# Designing a minibinder for a MarR family regulator

The target is a bacterial MarR family transcriptional regulator, possibly just one domain of it. Its site is a mostly helical surface with hydrophobic, polar and charged side chains.

Target sequence: MTLTDRIITLLTEKDGLTDREITDILLGKNNPQQSVNQACRNLANRGLLRRVVRKDGLIGNFLTDDGLVVNSAQGNDSKITENTDSKLKEDYIKEVLQAYLHSEGWETQIAWGKTPGIDINAIRGNERWIIEVKGLGTSNPMNVNYFLGVLAETLQRMEDPNAKYSIALPDVKQFRNLWDRLPLLAKKRTGITALFIDEQGNVSECL

Starting binder, 71 residues: DFDLDVSKEEAEEFMEDFDKNYDKYKEIAKALKEYPGASKADYPLGQVMYKFMAELSEVYEGLEKKYFLNQ

Predicted starting complex, target first:
Amino acid sequence: MTLTDRIITLLTEKDGLTDREITDILLGKNNPQQSVNQACRNLANRGLLRRVVRKDGLIGNFLTDDGLVVNSAQGNDSKITENTDSKLKEDYIKEVLQAYLHSEGWETQIAWGKTPGIDINAIRGNERWIIEVKGLGTSNPMNVNYFLGVLAETLQRMEDPNAKYSIALPDVKQFRNLWDRLPLLAKKRTGITALFIDEQGNVSECL
Amino acid sequence: DFDLDVSKEEAEEFMEDFDKNYDKYKEIAKALKEYPGASKADYPLGQVMYKFMAELSEVYEGLEKKYFLNQ
Repeated sequence: MTLTDRIITLLTEKDGLTDREITDILLGKNNPQQSVNQACRNLANRGLLRRVVRKDGLIGNFLTDDGLVVNSAQGNDSKITENTDSKLKEDYIKEVLQAYLHSEGWETQIAWGKTPGIDINAIRGNERWIIEVKGLGTSNPMNVNYFLGVLAETLQRMEDPNAKYSIALPDVKQFRNLWDRLPLLAKKRTGITALFIDEQGNVSECL
Repeated sequence: DFDLDVSKEEAEEFMEDFDKNYDKYKEIAKALKEYPGASKADYPLGQVMYKFMAELSEVYEGLEKKYFLNQ
């Protein structure tokens, strides 16, 4: 359940809370309110809440009719709208790649969830393709951790000189930029390529 | 290019993951820097990884100061 979902749920029960009050309830006292500030501004920009000065002079967060509809849909199992934060998680990327690789004639062994080992080990005749996967992280610096991590894990697994090696990441600007920062010589000497997967399930391979 | 505008929980997640993997990344980067045949013009892949690690270390120190050393 995302912070945004928790805020909408809370405001359904008690409308007009300040960013500080929401922070204290959801995250606990003495926590910074920065993530709640950002989430509430994003919700307001989307028309799901309004930020209005209360009688005490503080800015309160009030759900709009659209915000109430979103919460009702989440509480009604018949019409669950997908949250964009959940689409590009690691197991989704693996699901997309599994279907893609199968359609290209590969058989795959996939480490789902917390399973250790190679994320995707694909075999097609004499060909072997080893792919390390990371999904979208919760923050900008976490995505850089993930990029460094998937690169490092790939390098540690490069034992088979006849295998193809790729990293697989969400197709977002930050990961594309990180890939572009790798020098051409490093890419050529390792033979590592990048696979970018978008929310529509499209797979793009980049050298 | 790193943004310090993250929650305390997001900072904790990042810092925990970085700490968990730091020694692994350092050993890989070291091994790649010592690769035979690398030249100054090649700028070995290990130096690229070391540069990312240095950038992340700066973010780490900033978040540590923001959330854990100023309380």

Every structure and outcome here is a computed prediction, with no laboratory measurement behind it. Each mutant is made from, and compared with, the parent sequence, meaning the best design so far.

## 1. Y25H/F52M

Binder Tyr25 rests on target Leu148, Gly149 and Ala152, and binder Phe52 on target Phe147, Leu178 and Arg181. What's the verdict on Y25H/F52M?

Favourable: predicted binding improves greatly, and this becomes the parent sequence. In a shifted pose, His25 touches only target Leu148, while Met52 keeps the old ring's partners and adds that same leucine. Flexible methionine may fit this hydrophobic patch better, though either replacement could be responsible.

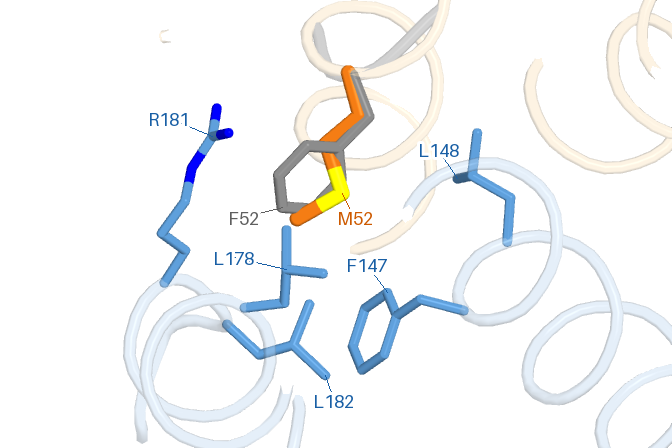
F52M, with the old side chain gray, the new one orange, and target Phe147, Leu148, Leu178 and Arg181 blue. In every panel, a dashed line is a polar contact in that particular model; the text goes by what most predictions agree on, which may be fewer bonds.

## 2. D1P/D5N/K24M/A38V

Binder Lys24 forms a salt bridge with target Glu153 and leans on Gln156. Binder Ala38 grazes target Arg189, while the binder's Asp1 and Asp5 have no lasting contacts. Does D1P/D5N/K24M/A38V make the association less stable?

Yes, the modelled association is less stable. Met24 still meets target Gln156, but the other new residues have no steady partners. Losing the salt bridge is a plausible cause.

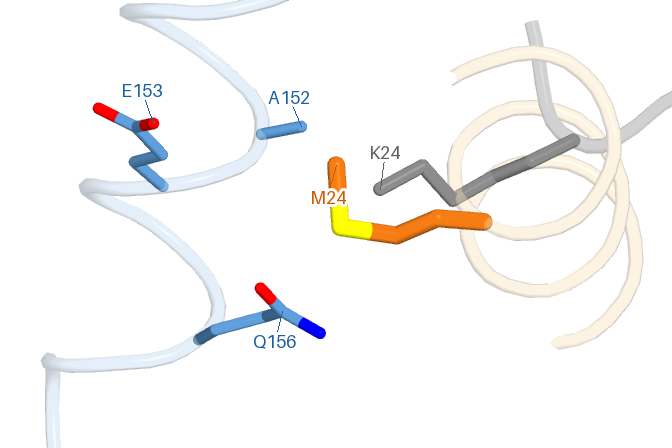
K24M beside target Ala152, Glu153 and Gln156.

## 3. E10K/F14K

Binder Glu10 touches target Ser139, and binder Phe14 lies against target Pro141 and Asn145, with a backbone hydrogen bond to the latter. Is E10K/F14K a stronger binder than the parent sequence, or a weaker one?

A far weaker one, by prediction, with no reliable pose. Lysine probably cannot reproduce the ring's packing, though the charge reversal at position 10 may also hurt.

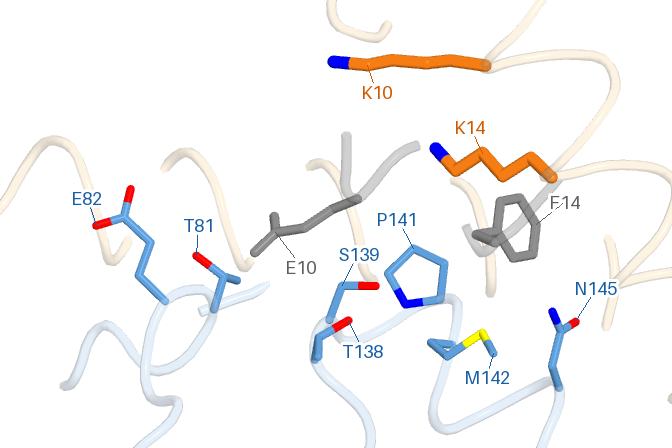
E10K/F14K near target Ser139, Pro141, Met142 and Asn145.

## 4. F2V/D3L/V6S/I28S

In the binder's opening loop, Phe2 meets target Val144, Asp3 brushes target Asn140 and Pro141, and Val6 rests on that proline. Binder Ile28 contacts target Ala152 and Gln156. Would dropping F2V/D3L/V6S/I28S mean missing a better binder?

No, predicted binding declines sharply, and the mutant cannot be placed with confidence. Small, polar serine may remove useful packing at position 28, but the loop replacements cloud the picture.

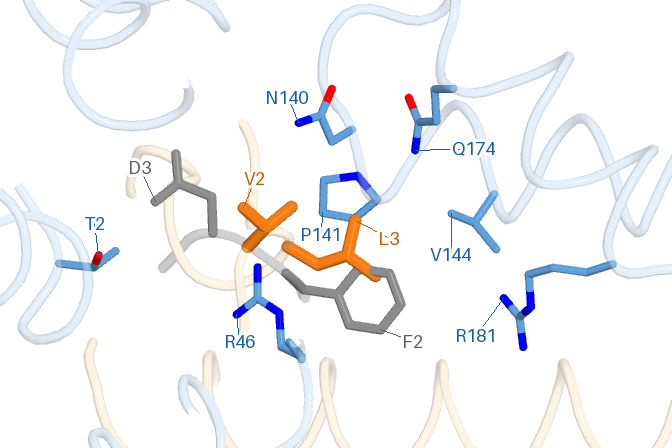
F2V/D3L with target Asn140, Pro141 and Val144.

## 5. A41E/M52F

In the binder's second helix, Ala41 has no steady partner, while Met52 nestles among target Phe147, Leu148, Leu178 and Arg181. Does A41E/M52F improve on the parent sequence?

No, computed binding falls steeply. Glu41 makes no lasting contact, Phe52 misses target Leu148, and binder Asp17 loses its packing against target Asn145. This fits a preference for methionine at position 52, although the added charge could contribute.

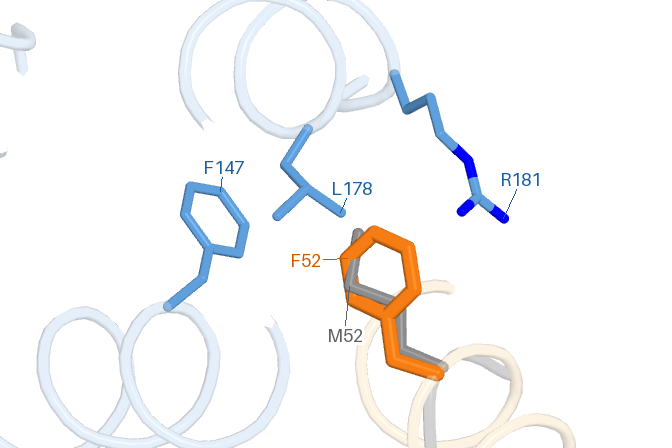
M52F against target Phe147, Leu178 and Arg181.

## 6. D17S/I28L/M52F/E58R

Binder Asp17 touches target Met142 and hydrogen-bonds to Asn145. The binder's Ile28 meets target Ala152 and Gln156, its Met52 occupies the hydrophobic patch, and its Glu58 has no regular partner. True or false: D17S/I28L/M52F/E58R and the parent sequence bind about equally?

False; the mutant is predicted to bind far worse and has no dependable pose. Changing several interface residues together probably disrupts both hydrogen bonding and fit.

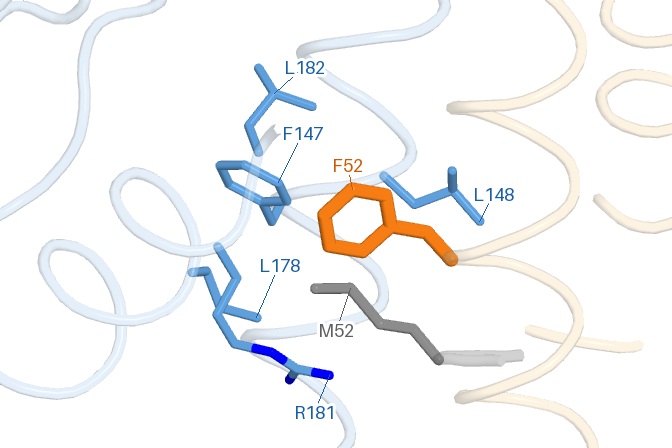
M52F among target Phe147, Leu148, Leu178 and Arg181.

## 7. I28A/Y43F/L56G/E58K

The binder's Ile28 lies on target Ala152 and Gln156, its Tyr43 on target Pro183, and its Leu56 on target Val144; its Glu58 is unengaged. What's the verdict on I28A/Y43F/L56G/E58K?

Unfavourable, with much weaker predicted binding. Ala28 keeps its partners, but Phe43 loses the proline, Gly56 only skims the valine, and Lys58 stays unengaged. Glycine may both remove hydrophobic packing and loosen the second helix.

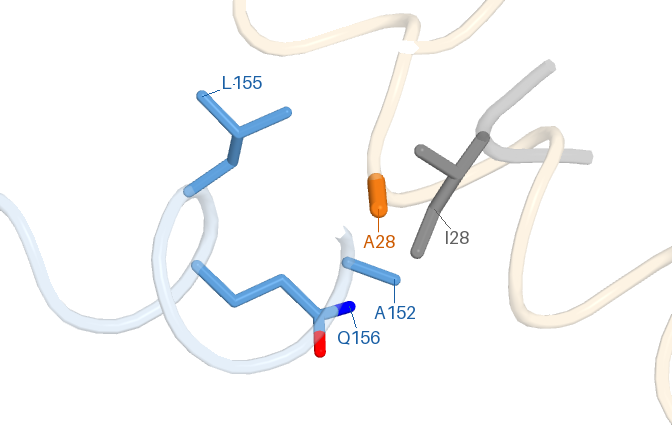
I28A beside target Ala152, Leu155 and Gln156.

## 8. L4F/D5N/D17M/V59L

Binder Asp17 engages target Met142 and Asn145, and binder Val59 touches target Pro141. The binder's Leu4 and Asp5 lack steady contacts. Does L4F/D5N/D17M/V59L destabilize the association?

Yes, it is expected to be far less stable, and no trustworthy pose emerges. Methionine cannot reproduce aspartate's hydrogen bond to target Asn145, which is one likely contributor.

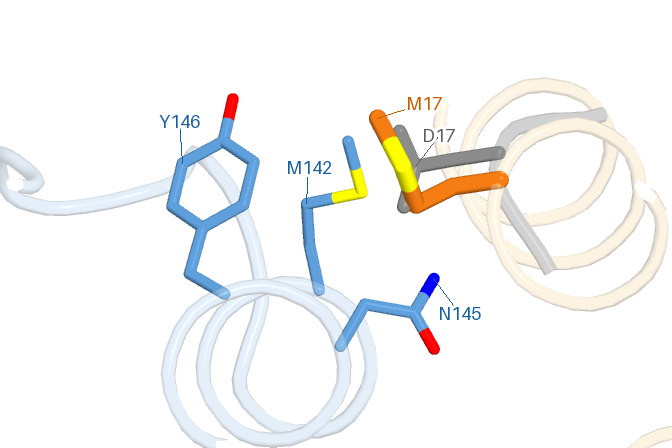
D17M near target Met142, Asn145 and Tyr146.

## 9. E10L/E13H

On the binder's first helix, Glu10 meets target Ser139, while Glu13 hydrogen-bonds to target Thr138 and touches Met142. Which better describes E10L/E13H, a stronger binder or a weaker one?

A much weaker one in the prediction, with its placement uncertain. Glutamates may suit this hydroxyl-bearing target loop better than leucine and histidine do.

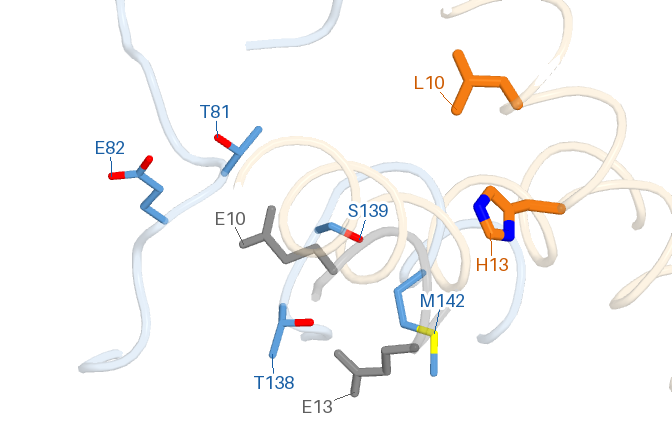
E10L/E13H with target Thr138, Ser139 and Met142.

## 10. F14L/K51T

Binder Phe14 sits against target Pro141 and Asn145, and binder Lys51 just reaches target Arg181. If I skip F14L/K51T, do I miss a better binder?

No, modelled binding is far worse. Thr51 still grazes the arginine, but Leu14 now touches target Pro141 and Met142. The binder shifts, and its Val6, Glu10 and Glu13 lose their links to target Pro141, Ser139 and Thr138, respectively. The ring may help seat this whole stretch.

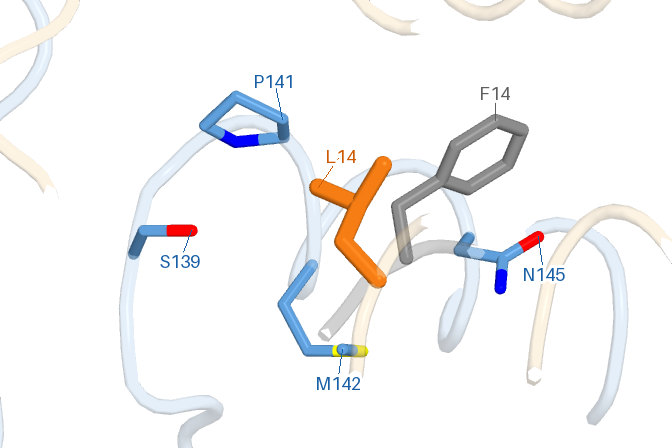
F14L beside target Ser139, Pro141, Met142 and Asn145.

## 11. G37Y/V48I

Gly37, in a binder loop, brushes target Arg189, while binder Val48 rests on target Leu182 and Pro183. Could you tell me whether G37Y/V48I improves binding?

No, predicted binding is on a par, so the parent sequence stays. Tyr37 finds no steady partner. Ile48 keeps target Leu182 while binder Pro44 picks up target Pro183, perhaps making an even trade.

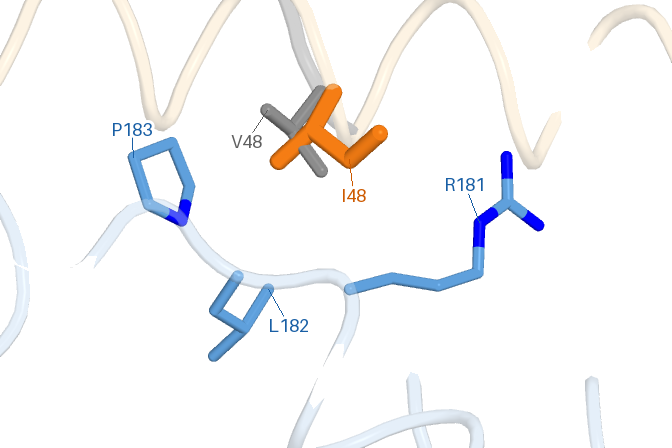
V48I near target Arg181, Leu182 and Pro183.

## 12. F18Y/I28V

Binder Phe18 lightly touches target Asn145, and binder Ile28 contacts target Ala152 and Gln156. True or false: F18Y/I28V binds about as well as the parent sequence?

True, as computed, and neither replacement is kept. Tyr18 remains peripheral, while Val28 retains the old contacts and adds target Leu155. Valine, also branched and hydrophobic, seems an adequate substitute.

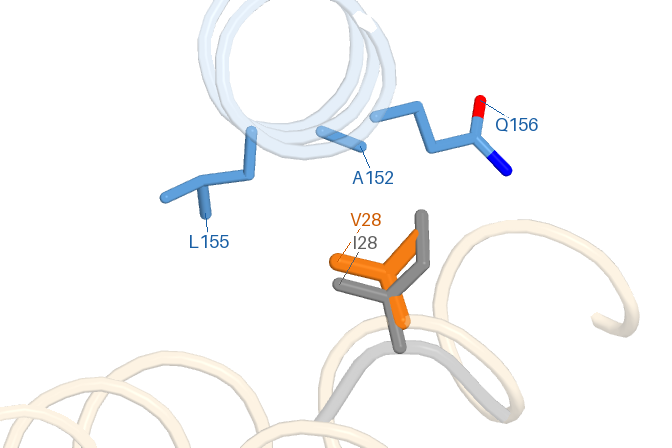
I28V against target Ala152, Leu155 and Gln156.

## 13. F14Y/V59L

The binder's Phe14 and Val59 both lean on target Pro141, and Phe14 also engages target Asn145. What's the verdict on F14Y/V59L?

Unfavourable: predicted binding weakens. Both new residues touch the proline, but Tyr14 loses the asparagine, and the binder's Val6, Glu10 and Glu13 lose the same links as in mutant 10. The added hydroxyl may unseat the first helix, though Leu59 could share the blame.

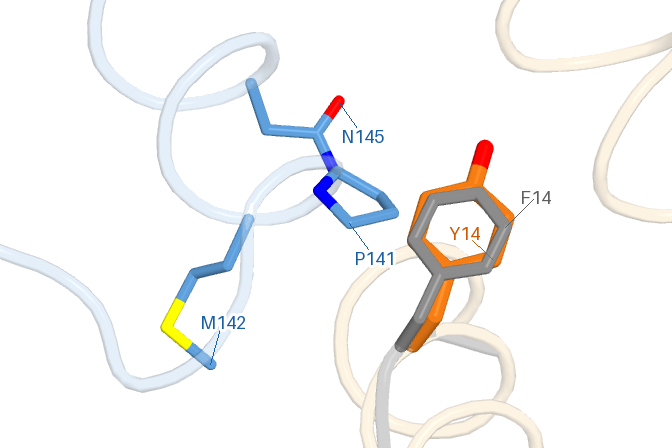
F14Y with target Pro141, Met142 and Asn145.

## 14. F2V/P44E

Binder Phe2 rests on target Val144, while Pro44, in the binder's second helix, has no lasting contact. Does F2V/P44E make the association less stable?

No, it is predicted to be much more stable, and this becomes the parent sequence. Val2 has no steady partner, while Glu44 lies against target Pro183. In the shifted pose, binder Ala41 meets target Leu185, and binder Asp5 forms a salt bridge with target Arg41. Removing proline may let the helix settle better. F2V also appears in the much poorer mutant 4, but neither replacement is tested alone.

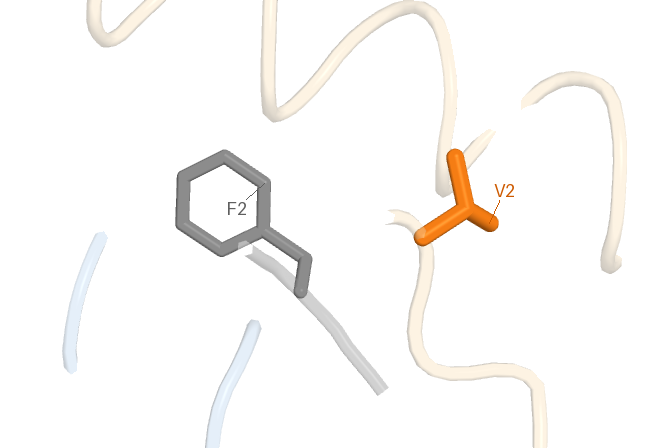
F2V, with no target residue close enough to be drawn.

## 15. N21K/A41G/D42L/K51E

Binder Ala41 contacts target Leu185 and Ala186, and binder Lys51 grazes target Arg181. The binder's Asn21 and Asp42 have no steady partners. Is N21K/A41G/D42L/K51E a stronger binder or a weaker one?

A stronger one, by prediction, and all its replacements are kept. Gly41 and Glu51 lightly touch their predecessors' partners, Leu42 skims target Arg189 and Thr190, and Lys21 sits near the like-charged target Lys134. Binder Phe14 leaves target Asn145, whose backbone hydrogen bond with the binder passes to Asp17. Glu51 may ease repulsion from target Arg181, but the contacts do not clearly explain the gain.

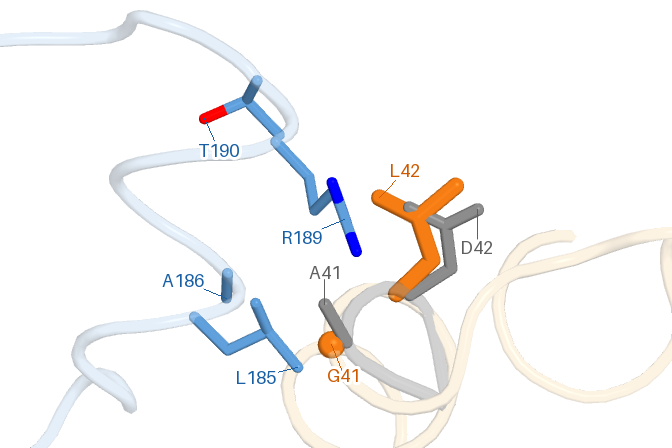
A41G/D42L beside target Leu185, Ala186, Arg189 and Thr190.

## What does this target want from a binder?

The best design carries F2V/N21K/Y25H/A41G/D42L/P44E/K51E/F52M. It has a confidently modelled interface and is predicted to bind far better than the starting binder.

Final sequence: DVDLDVSKEEAEEFMEDFDKKYDKHKEIAKALKEYPGASKGLYELGQVMYEMMAELSEVYEGLEKKYFLNQ

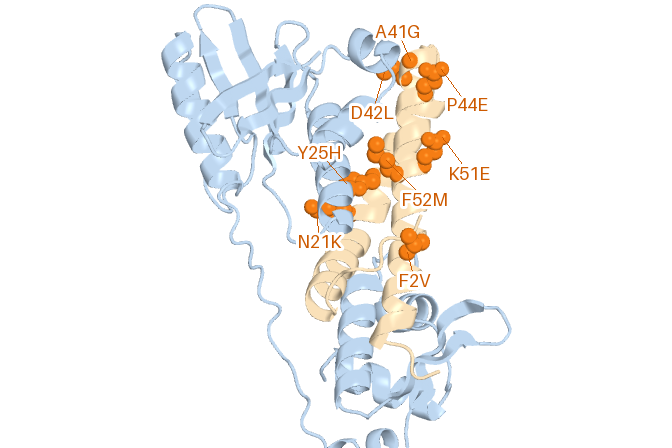
The final complex, with the target pale blue, the binder pale orange, and side chains that differ from the start as orange spheres.

On the binder's first helix, the predictions favor phenylalanine at 14 against target Pro141, and isoleucine or valine at 28. They also favor keeping the binder's charged Glu10, Glu13, Asp17 and Lys24, which face target Ser139, Thr138, Asn145 and Glu153, respectively.

On the second helix, hydrophobic side chains at 45, 48, 49, 52, 56 and 59 carry the modelled packing, and binder Glu55 pairs with target Arg181. The largest predicted gains come with the binder's Met52 alongside His25, and its Glu44 alongside Val2.

Because replacements always come in groups, advice on single positions is inference. Within that limit, the predictions argue against replacing the binder's Phe14, removing its first helix's hydrogen bonds or salt bridge, returning to phenylalanine at 52, or putting glycine at 56.